Researcher: The target is type II secretion system protein N from Gammaproteobacteria: MKKRYYIIITVLSYLFFTLSNVPAAKVISLAEEYTQLPVKLYGVHGSLWNGSAEKIILKGKPPVDNIQWSINPAMLLLAQLNAEVKASIKNQNLIGDINISALGNISASDIRARIDAPVMQELIQMPLGELGGTFNINIESLQLKQKALPIVKGSLKWKNAKLTIVETVDLGFVDLLIDTNDNEQLTAKVANKKGQILLDGSASLDNNKAYNLNLRLTPDVNATDSIRQSITMFSKRQTDGSFLVKRKGNLRDLGL

The starting design is a 64-residue minibinder: DSDYSIFYGIYQLYIDIFLGDMSKKNKKKVLKKLLKRYKKIYKETGSEQTKFFIKFIKNELKKL

Folding the sequences together gives this model.
Amino acid sequence: MKKRYYIIITVLSYLFFTLSNVPAAKVISLAEEYTQLPVKLYGVHGSLWNGSAEKIILKGKPPVDNIQWSINPAMLLLAQLNAEVKASIKNQNLIGDINISALGNISASDIRARIDAPVMQELIQMPLGELGGTFNINIESLQLKQKALPIVKGSLKWKNAKLTIVETVDLGFVDLLIDTNDNEQLTAKVANKKGQILLDGSASLDNNKAYNLNLRLTPDVNATDSIRQSITMFSKRQTDGSFLVKRKGNLRDLGL
Amino acid sequence: DSDYSIFYGIYQLYIDIFLGDMSKKNKKKVLKKLLKRYKKIYKETGSEQTKFFIKFIKNELKKL
Repeated sequence: MKKRYYIIITVLSYLFFTLSNVPAAKVISLAEEYTQLPVKLYGVHGSLWNGSAEKIILKGKPPVDNIQWSINPAMLLLAQLNAEVKASIKNQNLIGDINISALGNISASDIRARIDAPVMQELIQMPLGELGGTFNINIESLQLKQKALPIVKGSLKWKNAKLTIVETVDLGFVDLLIDTNDNEQLTAKVANKKGQILLDGSASLDNNKAYNLNLRLTPDVNATDSIRQSITMFSKRQTDGSFLVKRKGNLRDLGL
Repeated sequence: DSDYSIFYGIYQLYIDIFLGDMSKKNKKKVLKKLLKRYKKIYKETGSEQTKFFIKFIKNELKKL
């Protein structure tokens, strides 16, 4: 091997080793000094590539705790910032893979979380009633879009589901399947089993911010008269004994 | 103020979804129970978001 190849390899190896050991805290400190970041990170440890933070504060959002990330440096050769991330929000753990392209396209995959229903109620800012049970979230893929709805595929499983607005209703095990269809509409399909009320229905939201919700509620044969009376407050009775919840509108009319 | 405008829209969406078929009498009953609950929470926490939501509920009751 010629001497100049030896020198080139040594210099490249030194640069690679140096870049591989960049402290995360130093990089973040420099970024905060020279720019105004939309987030603040506290308790940063480890390297840029494999690091952690004790807390991330985002304006107007719940803080994210105990973040751990592992960036794949080989993906940078493909102009992709790819990281496995583990974190907590309100003591609820989540994990997922995040990818940021050179053009700024943000995507995620294999997002998994288990969230207690009271915490989920806080996160979705639901002011009515009380949610019981546990939510298991499994998002297979998520792609953020500028000025458009995200492209998403995944599921949300609401286990031991309980909903109390007037009276507590046992909804059993509720499955929500989320998908962006070929018309770029964000859709959700909902069904349950082993509940006092059988749920079946769908929801959609399009890029014009028009939403549509159609739910069919069918009291189980063992549903109490109290549950049957409660359903009539929230829905319209049909001739077959089921109940229909139909809602449509445009989020623009709500300032959303 | 824009954060509170977004919360107003979100709260209105939840009202439209859950209470949309409810009679005026029943809707008033549910909103009064919710107001009492949130006044208690505000007394205990002093949260500005809770204070805003109390104002939101009062405005919804005026519409009835």

Where do they meet?

Modeller: The binder's first helix spans two greasy patches on the target, one around M126, P127 and L128, the other around Y211 and L254, with charged R247 nearby. Its other two helices add contacts around the first patch. All structures and binding outcomes here are computed, not measured.

Researcher: The first variant is D16E/D21P/F53R. In the parent, our best design so far, D16 and D21 engage target R247, and F53 rests on target P127. Would binding get stronger?

Modeller: No, it is predicted to weaken. Binder R53 gains hydrogen bonds to the target backbone, but the pose shifts, E16 loses the backbone hydrogen bond to R247, and P21 cannot keep D21's salt bridge. Those losses may outweigh the gain.

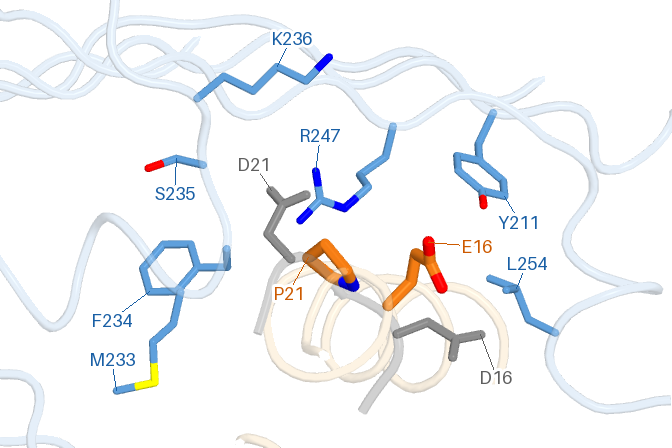
D21P and D16E near target F234, R247 and L254, with old side chains gray, new ones orange and target residues blue. Dashes in these pictures mark polar contacts in a single prediction; the description keeps to bonds found in a majority of the models.

Researcher: Binder I15 lies against target L128. Is I15K worth it?

Modeller: Not for binding; little change is expected. Lysine only grazes L128, while binder I17 picks up target L213, perhaps compensating.

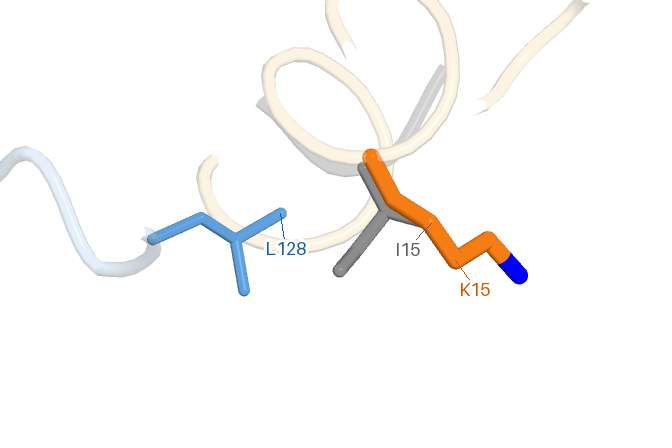
I15K beside target L128.

Researcher: Binder I6 skims target L256, I41 has no steady partner, and F53 touches target P127. How does I6Y/I41K/F53Y compare with the parent?

Modeller: It outperforms it in predicted affinity and becomes the parent. In a shifted pose, Y6 nestles against target L149, L205 and K209 and hydrogen-bonds to the N207 backbone. K41 forms a salt bridge with target E130, and Y53 bonds to the target backbone at Q121 and M126. Tyrosine plausibly suits these loops by offering both a ring and a hydroxyl, though no single edit can take the credit.

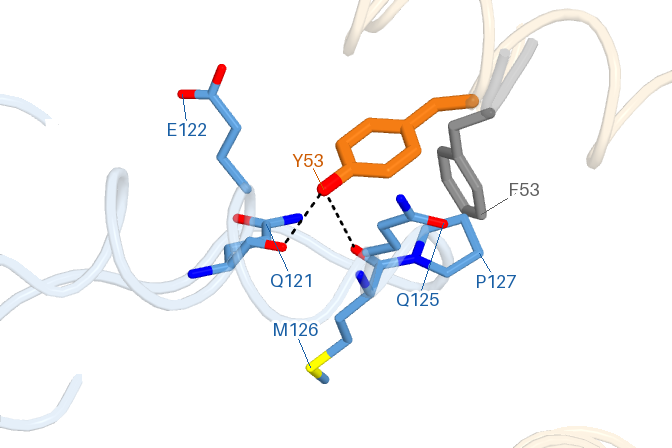
F53Y with target Q121, M126 and P127, the old binder overlaid on the new pose.

Researcher: Y6 now holds that L205 patch, Y8 brushes target L254 through L256, and D16 has a salt bridge to target R247. Is Y6I/Y8S/D16N likely to hurt?

Modeller: Yes, the prediction is weaker binding. I6 leaves the patch, S8 has no steady contact, and neutral N16 keeps only its backbone hydrogen bond. Losing either the rings or the charge could contribute.

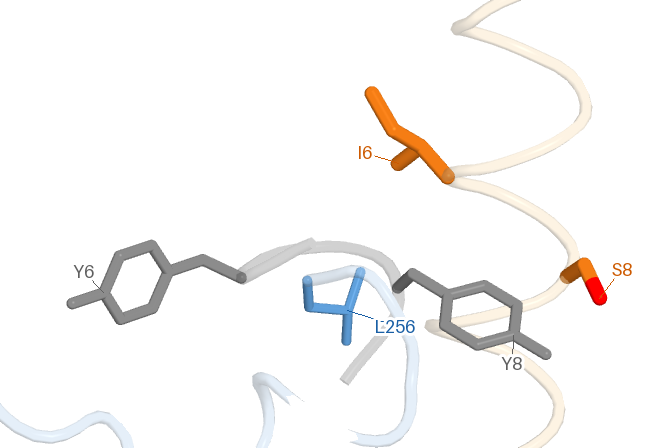
Y6I and Y8S with target L256, the old binder overlaid on the new pose.

Researcher: Binder L13 sits against target Y211, R247 and L254, while I15 and L31 just reach target L128. Would you expect L13V/I15L/L31M to help?

Modeller: No, it is expected to hinder engagement severely. L15 settles against L128, but M31 makes no steady contact, V13 keeps only L254, and binder Y6 slips from its patch. Valine may be too short to fill leucine's place.

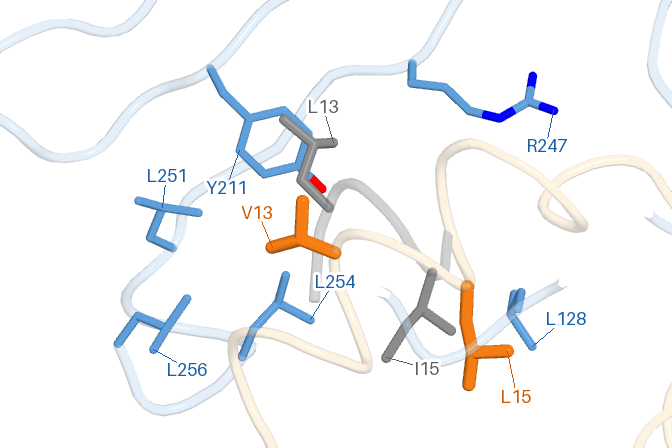
L13V and I15L with target L128, Y211, R247 and L254.

Researcher: Binder I10 touches target L205, D16 pairs with target R247, and L34 meets target L128 and I165. Characterise the effect of I10V/D16N/L34M.

Modeller: Neutral: predicted binding is about the same. V10 loses L205, M34 keeps only L128, and N16 trades the salt bridge for a hydrogen bond to target Y211. As the pose shifts, binder Y6 moves to target Q125 and L256. New contacts may offset the losses, so neither that salt bridge nor Y6's placement looks indispensable.

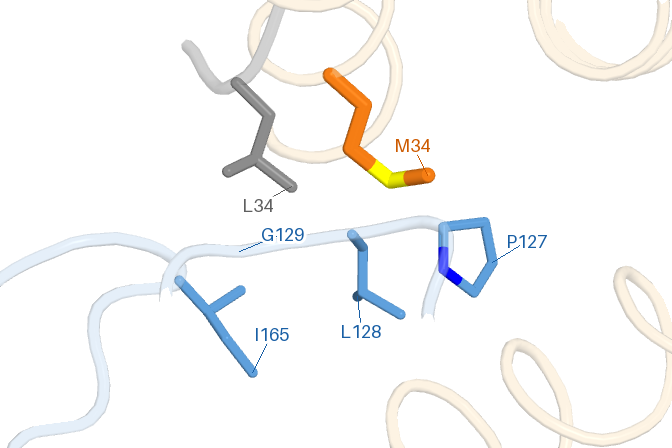
L34M near target L128 and I165.

Researcher: Binder G9 makes only glancing contact with target L251 and L254. Would G9L strengthen binding?

Modeller: No, it is predicted to weaken sharply. Leucine reaches target G255 and L256, but the binder shifts and its Y6 leaves the L205 patch. The parent's pose probably has little room for a side chain here.

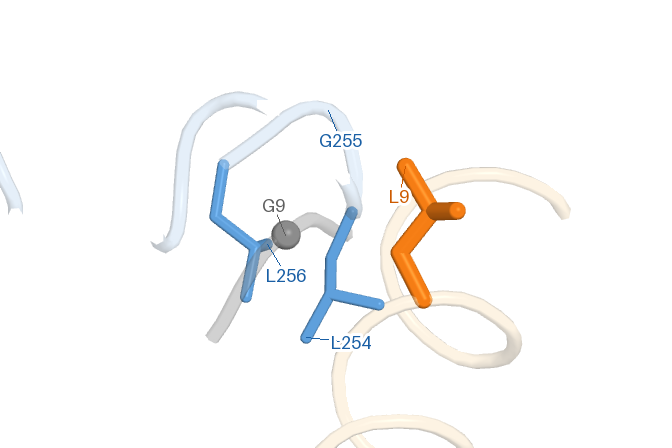
G9L with target L254, G255 and L256, the old binder overlaid on the new pose.

Researcher: What about G9M, putting a more flexible side chain beside target L251 and L254? Worth it?

Modeller: Probably not; binding is predicted to fall steeply. No reliable pose emerges, so its contacts cannot be read. Both replacements fit the idea that this position needs to stay small.

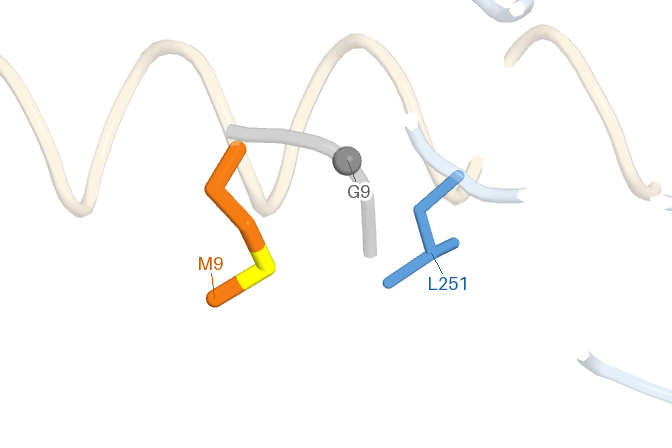
G9M near target L251, the variant overlaid on the parent's pose.

Researcher: Binder D16 pairs with target R247, I17 touches target L213, and F56 covers target P127 and L128. How does D16Q/I17W/F56Y compare with the parent?

Modeller: It falls far short in predicted affinity. W17 keeps L213, adds target R247 and L254, and hydrogen-bonds to target Y211, but Q16 and Y56 lose steady contact. The bulky tryptophan may force the accompanying shift in pose, though the other edits could also be responsible.

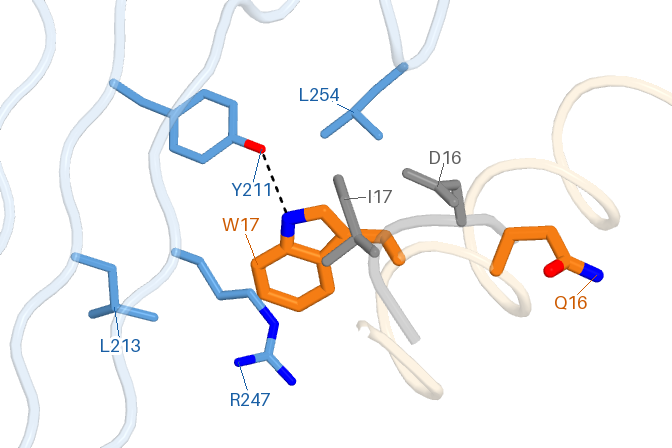
I17W and D16Q with target Y211, L213 and R247, the old binder overlaid on the new pose.

Researcher: Binder Y14 and Y53 both hydrogen-bond to the target backbone around P127, and M22 touches target M233 and F234. Is Y14F/M22L/Y53F likely to hurt?

Modeller: Yes, a large loss is predicted. L22 keeps methionine's partners, and both phenylalanines still touch P127, but the hydrogen bonds vanish and the pose moves. This suggests that the loop wants a hydroxyl as well as a ring, at one position or both.

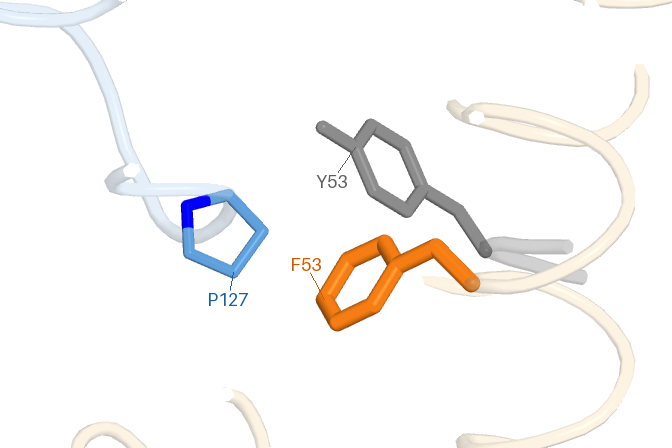
Y53F with target P127, the old binder overlaid on the new pose.

Researcher: Binder F18 leans on target L128 and I165. Would you expect F18I to help?

Modeller: Yes, it is expected to help, and it joins the parent. Isoleucine keeps both partners and adds target F234, while binder K33 and R37 gain hydrogen bonds to the target backbone at V166 and I165. The smaller hydrophobic side chain may let the neighbouring helix settle closer.

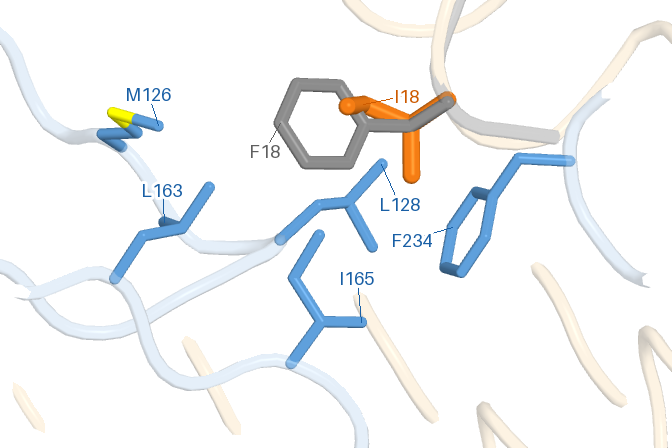
F18I among target L128, I165 and F234.

Researcher: Binder Y6 occupies the target's L205 patch, Y14 lies along target M126 through L128, and M22 touches target M233 and F234. Characterise Y6H/Y14Q/M22L.

Modeller: Unfavourable: modelled binding suffers. Q14 and L22 retain their partners, including the hydrogen bond to the L128 backbone, but H6 only skims target Q125 and L256 in a shifted pose. That makes position 6 the likeliest cause, without isolating it.

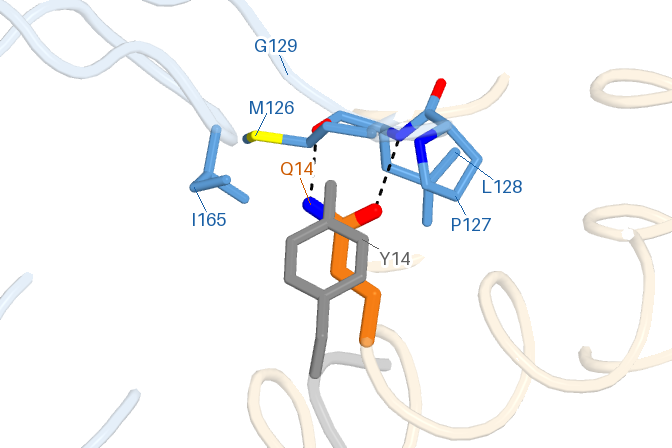
Y14Q alongside target M126, P127 and L128.

Researcher: Binder N26, in the second helix, rests on target M233. With N26E, would binding get stronger?

Modeller: No, it is predicted to become much weaker. Glutamate hardly reaches M233, and binder Y6 loses its patch. A negative charge may be unwelcome beside this nonpolar residue, though the contacts do not fully explain so large a drop.

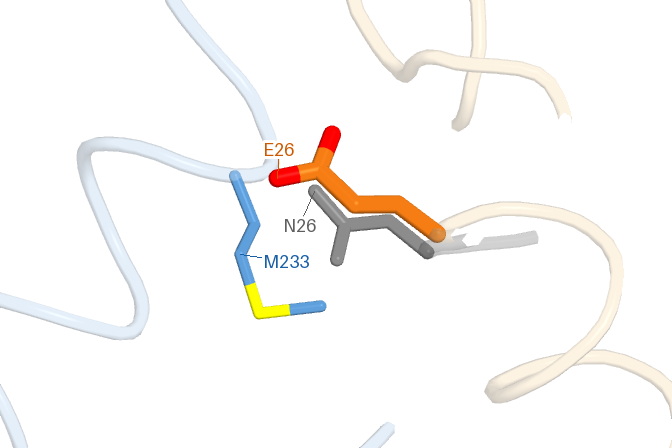
N26E beside target M233.

Researcher: Binder D3 has no steady partner, K33 hydrogen-bonds to the backbone of target V166, and L34 touches target L128 and I165. Is D3Y/K33I/L34I worth it?

Modeller: Probably, yes. A gain is predicted, and all three edits carry forward. Y3 lies on target P150 and hydrogen-bonds to the target backbone at K145 and A148. I33 only brushes V166, and I34 keeps just I165. The new tyrosine plausibly helps by extending the interface, although it is not tested alone.

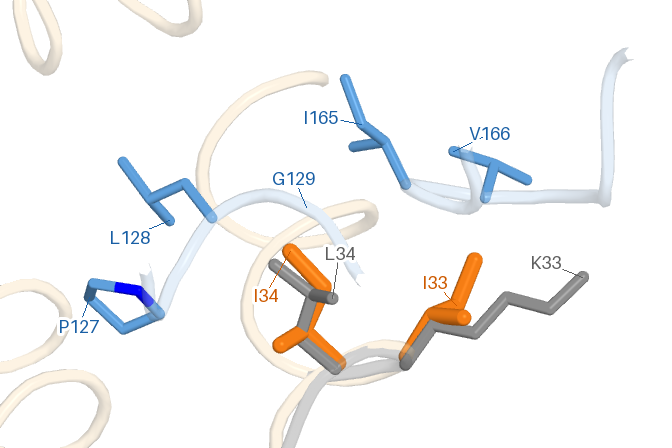
L34I and K33I near target L128, I165 and V166.

Researcher: T50, in the binder's third helix, makes no lasting target contact. How does T50I compare with the parent?

Modeller: It matches it closely in predicted affinity, so the parent stays. Isoleucine finds no partner either, presumably leaving its extra hydrophobic surface unused by the target.

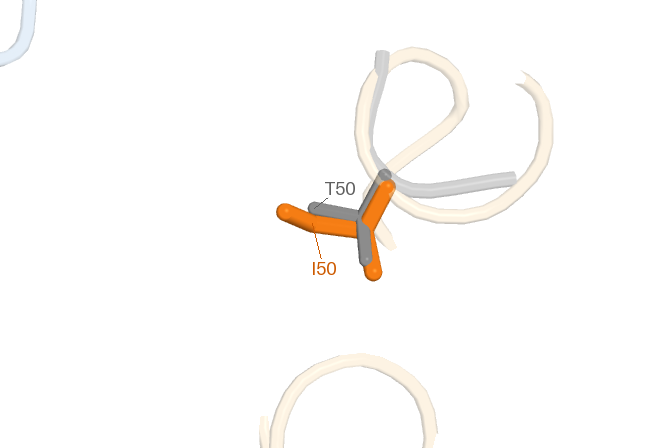
T50I, with no target residue close enough to draw.

Researcher: Binder F7, in the first helix, also lacks a steady partner. Is F7L likely to hurt?

Modeller: No, predicted binding stays about the same, and the edit is not kept. Leucine touches target Q125, and binder Y6 and I10 gain target L256, while binder Y3, S5 and Y6 give up other contacts. The exchanges may cancel out.

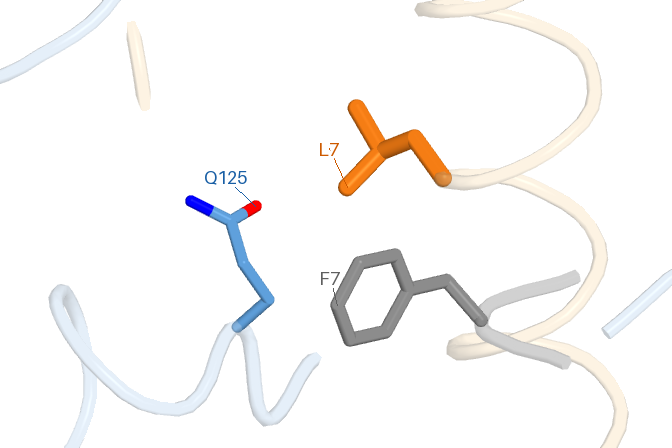
F7L with target Q125, the old binder overlaid on the new pose.

Researcher: Binder Y53 covers target Q125, M126 and P127 and hydrogen-bonds to the Q121 backbone. Would you expect Y53N to help?

Modeller: No, it is expected to hinder engagement. Asparagine loses that bond and scarcely reaches M126 and P127. Polarity alone seems insufficient without tyrosine's length and broad ring.

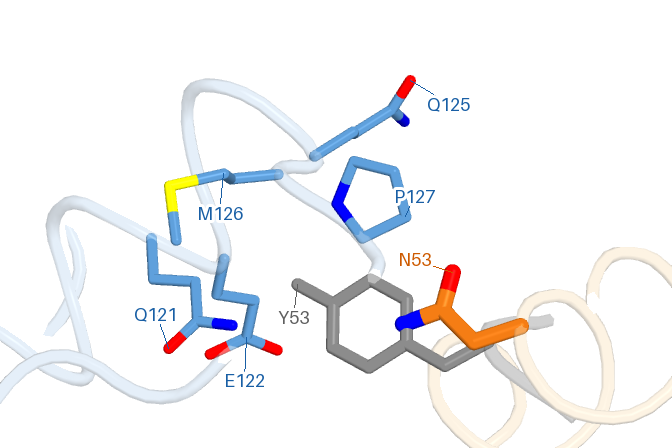
Y53N near target Q121, Q125, M126 and P127.

Researcher: Which design comes out best overall?

Modeller: The one carrying D3Y/I6Y/F18I/K33I/L34I/I41K/F53Y, predicted to bind far better than the start, with a confidently modelled interface: DSYYSYFYGIYQLYIDIILGDMSKKNKKKVLKIILKRYKKKYKETGSEQTKFYIKFIKNELKKL

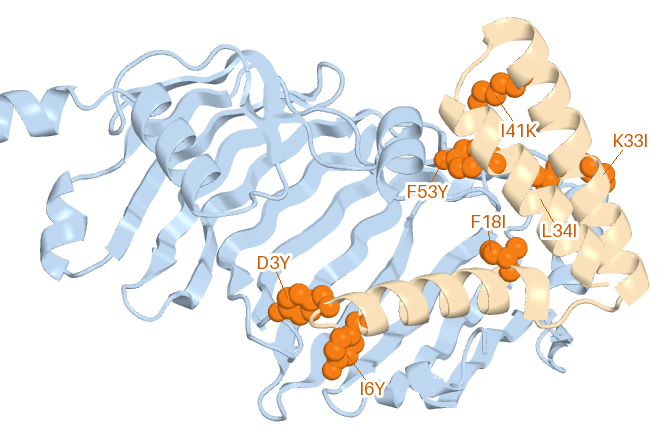
The final complex, with the target pale blue, the binder pale orange and side chains that differ from the start as orange spheres.

Researcher: What does this target want from a binder?

Modeller: The predictions favour a hydrophobic first helix, with binder L13 against target Y211 and L254, I17 against target L213, and a compact I18 among target L128, I165 and F234. Around that core, they favour tyrosines that lie on the target and hydrogen-bond to its backbone: binder Y3 near target P150, Y6 near target L205, and Y14, Y38 and Y53 around target P127. Complementary charges complete the interface, with binder D16 and D21 facing target R247, and binder R37 and K41 facing target E130.

Single edits argue against bulk at binder position 9, glutamate at 26 and a short polar residue at 53. Combined edits suggest, less firmly, avoiding a shorter side chain at 13, tryptophan at 17, replacement of Y6, and removal of the hydroxyls at 14 and 53. Positions 7, 15 and 50 appear more forgiving. Overall, the predictions favour side chains that fit the available space, since a new contact can cost others across the interface.